# A minibinder against a Shewanella plasmid stabilization protein

## The helix and the strand

We began with a 94-residue minibinder that laid one helix and one strand against its target, a plasmid stabilization system protein from Shewanella.

The target: MSVVKLEYTKTFEDTVNSAISHYSQWNEEIAVIERIEAVIDAFEVSVMQNPLSHSLCQELVELGVTQVRHAIKEDFRILYEVSYVSGEVLITVLLFLSQRQSIQNQLINHCLVYK

The starting design: DIYLYYFRALRLMRIVERLARGYTIEEVRVYPRRDDDGRDYIEVVLLLRDEDDPDRRARIVIRVDENGRIEVRFADDDGLVYEIRFAVDDDDDD

This is the structural model for those sequences.
Amino acid sequence: MSVVKLEYTKTFEDTVNSAISHYSQWNEEIAVIERIEAVIDAFEVSVMQNPLSHSLCQELVELGVTQVRHAIKEDFRILYEVSYVSGEVLITVLLFLSQRQSIQNQLINHCLVYK
Amino acid sequence: DIYLYYFRALRLMRIVERLARGYTIEEVRVYPRRDDDGRDYIEVVLLLRDEDDPDRRARIVIRVDENGRIEVRFADDDGLVYEIRFAVDDDDDD
């Protein structure tokens, strides 16, 4: 029996909502939502097929955080980590970021480094 | 913010559509439930039949609890299981 688990964190949800609010200032909201949903769909497909298919987030590696991967699609990136519990794969989806958001803002706003 | 309430509904709809691709939904069952911790939840079961092989089955189980946690579980006859969850904020502790 093959089991792949994926969890969308509340922080991920909050960052998706923030990205939608941000881009809707200059674009139709429905178009923004559809583009972001397509990015999330593509991410889900890729990581459920191969959880390790995306590289480590080098910006975080440089700050000593070595377990976070990022999937880059269009102008966005999705940060996630992979863990193994009782022989099962768990994908924890952490952040939805635009490429225009600075890494400093992400670290400050979401406490990934400053636990 | 009205979008905050729709985010999970939109993701849920797209997840279910993708997981059910290639199947016919034969039956939808809805159960009000209470877990061992006393939390109420709604369980929705989609019974699926493969469009190309009528002897193959799958199911999608969706659980939505009173705190807004959503869980989707797909399982087919080959033992493949996909599970997707939406966690809740820790600030919502009882």

The binder's fifth strand and the loop after it paired, backbone to backbone, with target V4, L6 and Y8. Its first helix set F7 against target E13 and V16, while R11, R14 and R18 faced an acidic patch made of target E34, E37, D41 and E44.

Nothing here was measured: the structures were computed, and each verdict on binding came from a predicted score for the interface. Every trial mutated the best design so far, which we will call the parent sequence, and was compared with it.

## The strand's ends and the helix's ends

Trial 1 made the mutation L80N, and the modelled interface improved. Leucine, early in the strand, had no lasting partner, whereas asparagine hydrogen-bonded to the backbone of target S2, probably securing that end of the pairing. The helix contacts also shifted, away from target E13 and N17 toward E29, I30 and E34. N80 was carried forward.

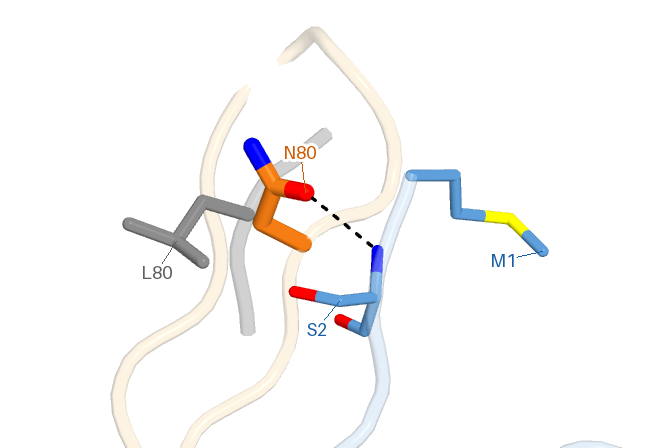
L80N beside target M1 and S2, with the old side chain gray, the new one orange and target residues blue. Here and below, any dashes link polar atoms that lie close in one sampled model; the text counts only contacts that most of the models share.

Trial 2, F86N+D90F, was far inferior by the score. The strand's F86 had rested on target Y8, which asparagine only grazed, and the new loop phenylalanine found no regular partner. Binder R11 also lost two salt bridges. Losing the aromatic packing was a plausible cause, but the mutations were not separated.

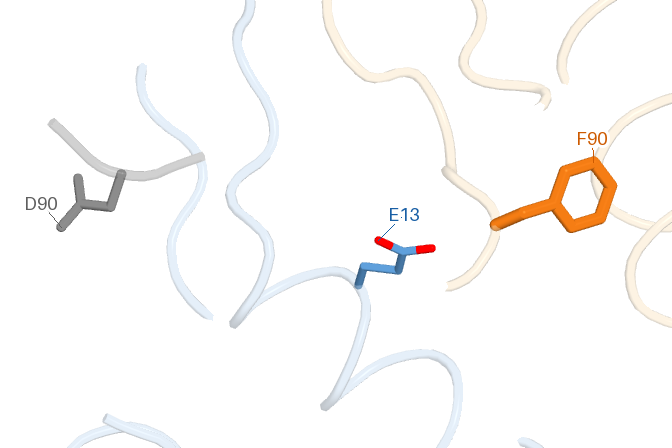
D90F with target E13, the old binder laid onto the new pose.

With R18F in trial 3, the modelled interaction got much weaker. This helix arginine had formed salt bridges with target D41 and E44 and leaned on V45. The variant could not be placed reliably, so we can only infer that an uncharged ring was a poor substitute beside those acids.

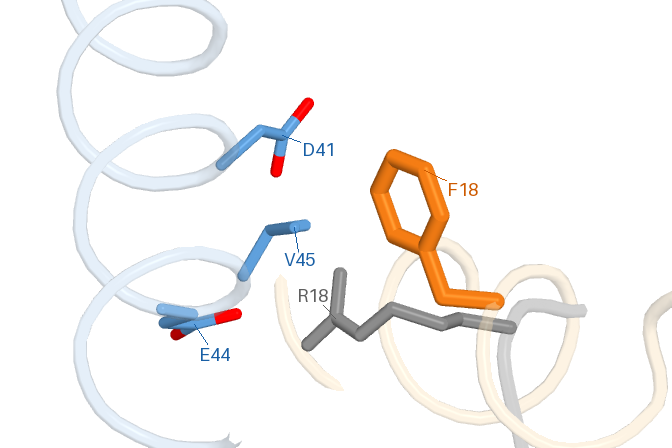
R18F with target D41, E44 and V45.

Trial 4 tried Y5A+A87G, which was superior by the score and became the parent sequence. Helix position 5 had no consistent target contact before or after. In the loop, glycine kept alanine's backbone hydrogen bonds to target Y8 and E13. The contacts did not explain the gain.

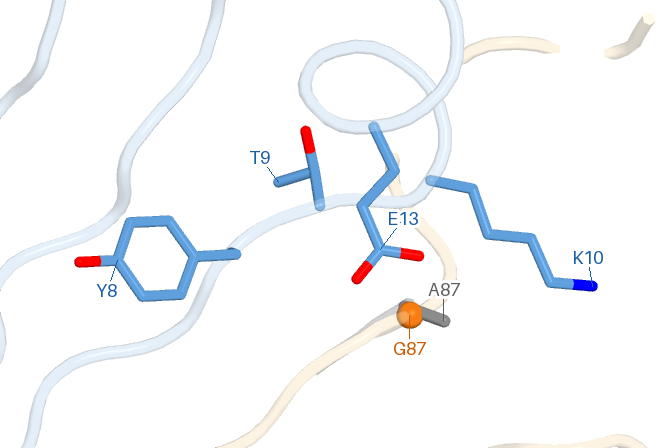
A87G with target Y8, T9, K10 and E13.

In trial 5, Y3K+R18M, the modelled interface deteriorated sharply. At one end of the helix, lysine traded tyrosine's packing against target E29 and I33 for a hydrogen bond to S21. At the other, methionine reached target M48 but gave up the salt bridges to D41 and E44. Either loss could have mattered.

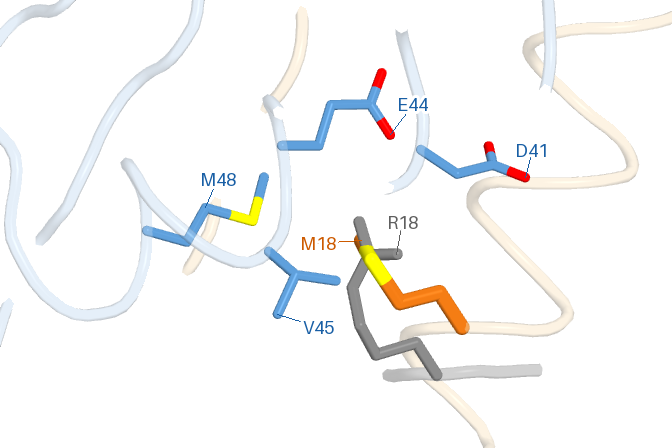
R18M with target D41, E44, V45 and M48.

Trial 6, D78M+V88Y, left the score about level, and the parent sequence stayed. These positions lay in the loops flanking the strand. Residue 78 merely brushed target M1 either way, while tyrosine lost valine's packing with target E7 and backbone bonds to Y8 and K10. Why that cost so little was unclear.

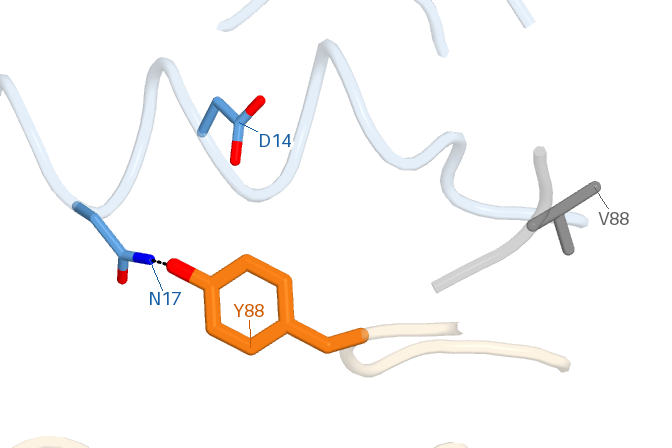
V88Y with target D14 and N17, the old binder laid onto the new pose.

Trial 7 brought L4P+R14Y, and the result was far inferior by the score. Binder L4 had hardly reached target N17, but R14 had a salt bridge with target E37. No dependable placement emerged for the variant. Proline may have disturbed the helix, and tyrosine could not supply arginine's charge.

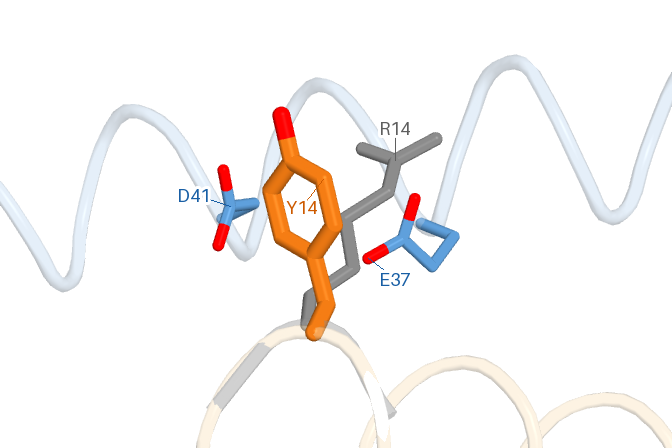
R14Y with target E37 and D41, the variant laid onto the earlier design's pose.

N80H, in trial 8, made the modelled interaction weaker. Asparagine had touched target M1 and bonded to the backbone of S2, whereas histidine only skimmed S2. Together with the original leucine, this suggested that the small amide had the reach and geometry for that bond.

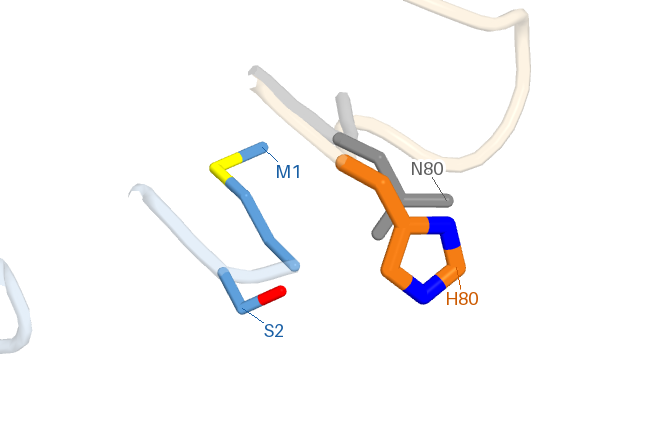
N80H with target M1 and S2.

## The helix's rings and charges

Trial 9 was F7L+D89M, and the modelled interface deteriorated greatly. Binder F7 had nestled among target V16, I20, I33, I36, E37 and I40, a mostly hydrophobic surface, while the smaller leucine reached only N17, I20 and I33. In the loop, methionine lost aspartate's salt bridge to target K10. Both changes may have contributed.

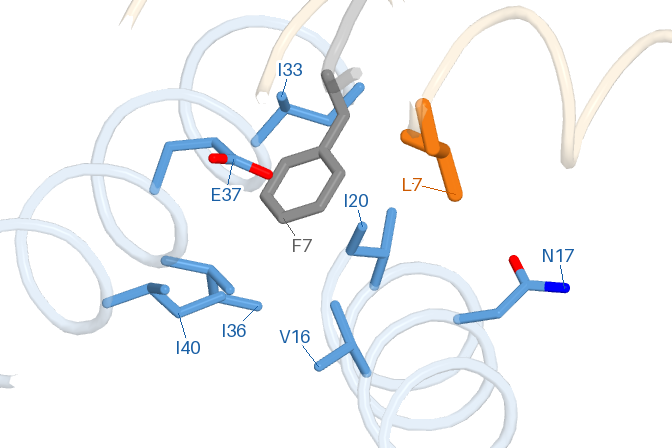
F7L with target V16, N17, I20, I33, I36, E37 and I40.

For R11M+I15S, trial 10, the modelled interaction got far weaker. Binder R11 had bridged target E37, D41 and E44 at once. Methionine still lay against target E37 and I40, but without a charge to pair with the acids. Serine exchanged isoleucine's packing against target E44 for a hydrogen bond, which apparently did not make up for the losses.

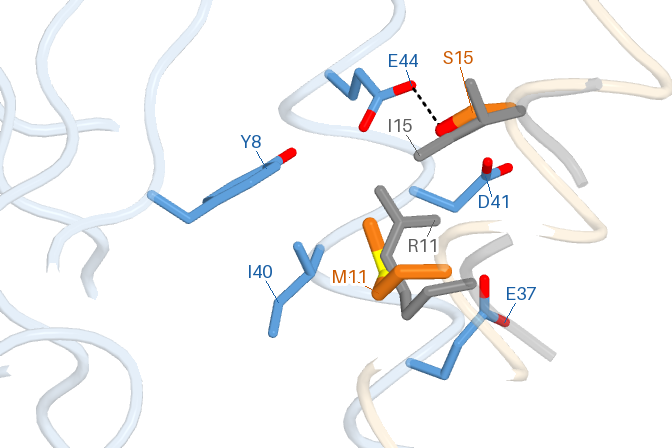
R11M+I15S with target Y8, E37, I40, D41 and E44.

Trial 11 combined F7W+V81R and roughly tied by the score, so it was not kept. Tryptophan held on to target V16 and I40 and shifted toward Y8, F12 and E13, hydrogen-bonding to E13. In the strand, arginine preserved valine's backbone bonds to target S2 and V4 and its contact with V3. A large ring at 7 thus seemed tolerable, at least in this pair.

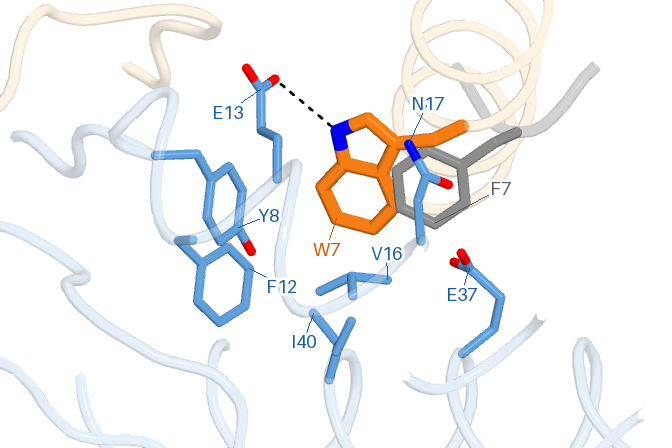
F7W with target Y8, F12, E13, V16 and I40, the old binder laid onto the new pose.

Y6E+N80L, in trial 12, proved far inferior by the score. Binder Y6 had covered target I30 and I33 and hydrogen-bonded to E34; glutamate instead put a negative charge near target E29. Leucine at 80 gave up the bond to target S2, reversing trial 1, and charge repulsion probably added to that cost.

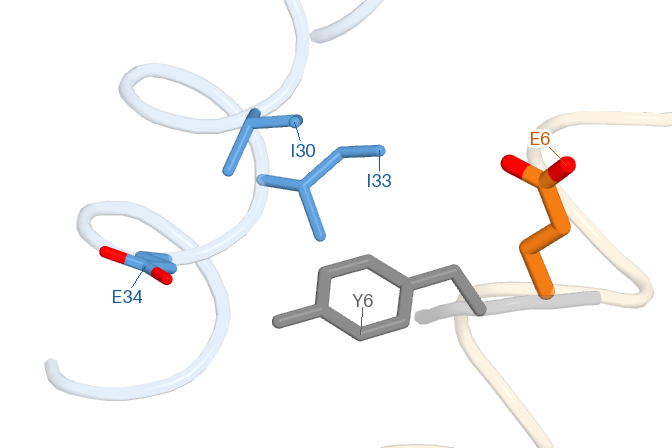
Y6E with target I30, I33 and E34.

Trial 13 made the single mutation I15A, and the modelled interface deteriorated severely. Isoleucine had pressed against target E44, which alanine scarcely reached. Further along the helix, Y6 lost its bond to target E34, and F7 its contact with target I33. Perhaps isoleucine's bulk and shape helped seat the whole helix.

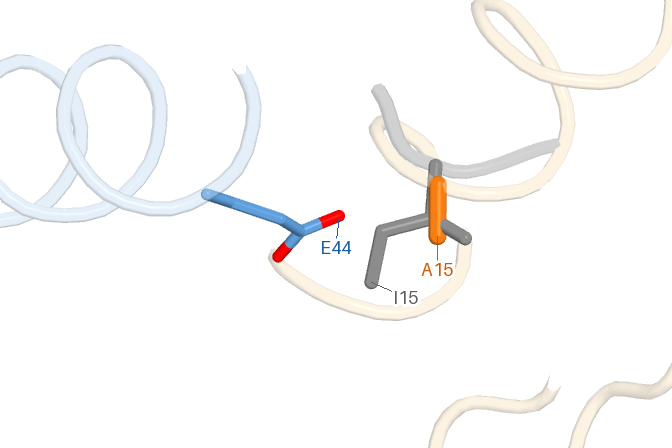
I15A with target E44.

In trial 14, R11Q+R18W made the modelled interaction much weaker. Between them, these arginines had paired with target E37, D41 and E44, and neither replacement was charged. The variant's position was too uncertain to read new contacts, but the result fitted a preference for positive charge over that patch.

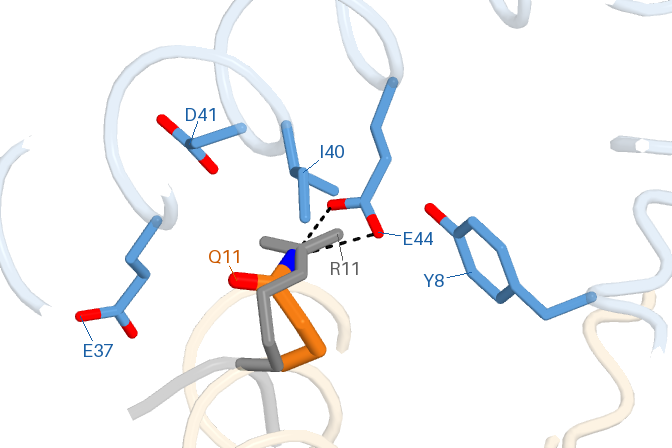
R11Q with target Y8, E37, I40, D41 and E44.

## Around target N17, E44 and M48

With L4M+Y82M in trial 15, the modelled interface improved, and both mutations entered the parent sequence. On the helix, methionine settled against target N17, which leucine had only brushed. On the strand, methionine kept tyrosine's contact with target M48 but dropped those with S2 and V4. Binder R14 and D89 also gained packing against target D41 and K10, respectively. The added packing may have helped, though neither mutation was tested alone.

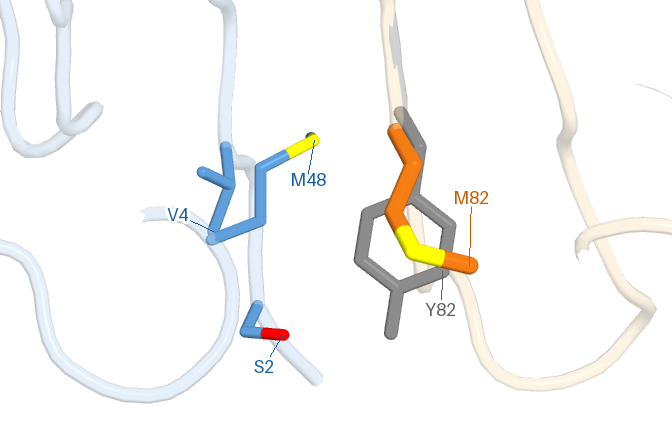
Y82M with target S2, V4 and M48.

Trial 16, I15M+R69Y, was inferior by the score. Methionine still lay against target E44, and tyrosine, on the fourth strand, removed a positive charge near target K10 without gaining a contact. Neither observation explained the decline, although methionine may have fitted less well than branched isoleucine.

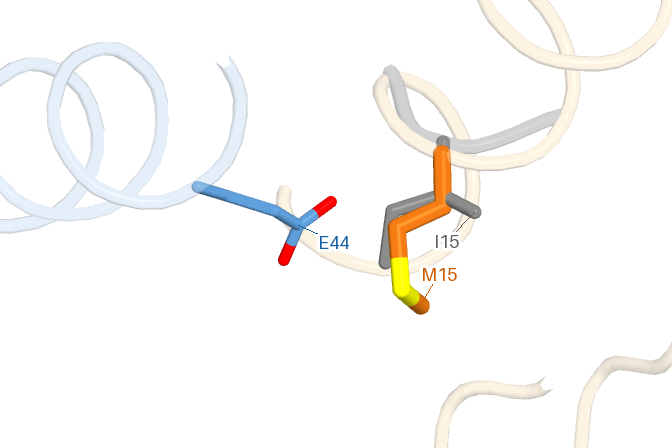
I15M with target E44.

## The whole interface

The best design came from trial 15 and carried L4M+Y5A+L80N+Y82M+A87G. It was far superior to the start by the score, and its interface was predicted with confidence.

Its sequence: DIYMAYFRALRLMRIVERLARGYTIEEVRVYPRRDDDGRDYIEVVLLLRDEDDPDRRARIVIRVDENGRIEVRFADDDGNVMEIRFGVDDDDDD

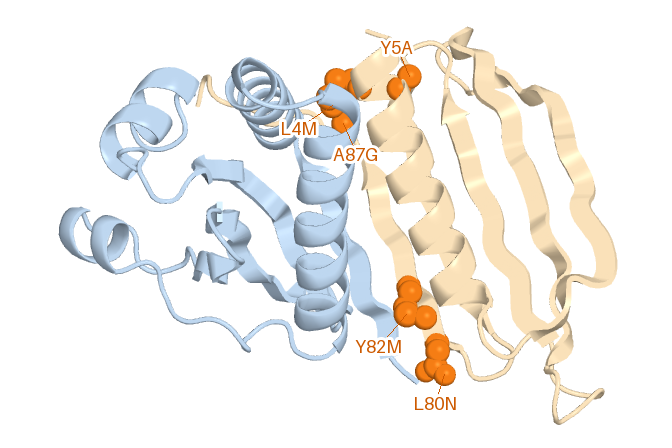
The final complex, with the target pale blue, the binder pale orange and side chains that differ from the start as orange spheres.

So what did this target want from a binder? The predictions favored a strand and following loop paired with the target backbone from S2 to K10. On the binder, they favored asparagine at 80, and the best design kept hydrophobic side chains at 82, 84 and 86 against target M48, L6 and Y8.

On the binder's helix, they favored arginines at 11, 14 and 18 facing target E37, D41 and E44, with isoleucine at 15. They also favored aromatic rings at 3, 6 and 7 over the hydrophobic surface around target I33. Single mutations supported the choices at binder positions 15, 18 and 80; the rest depended on paired mutations or on contacts alone.

The predictions argued against neutralizing those arginines or shrinking I15 and, less directly, against removing the binder's rings at 7 and 86, putting proline in its helix, or placing an acid near target E29.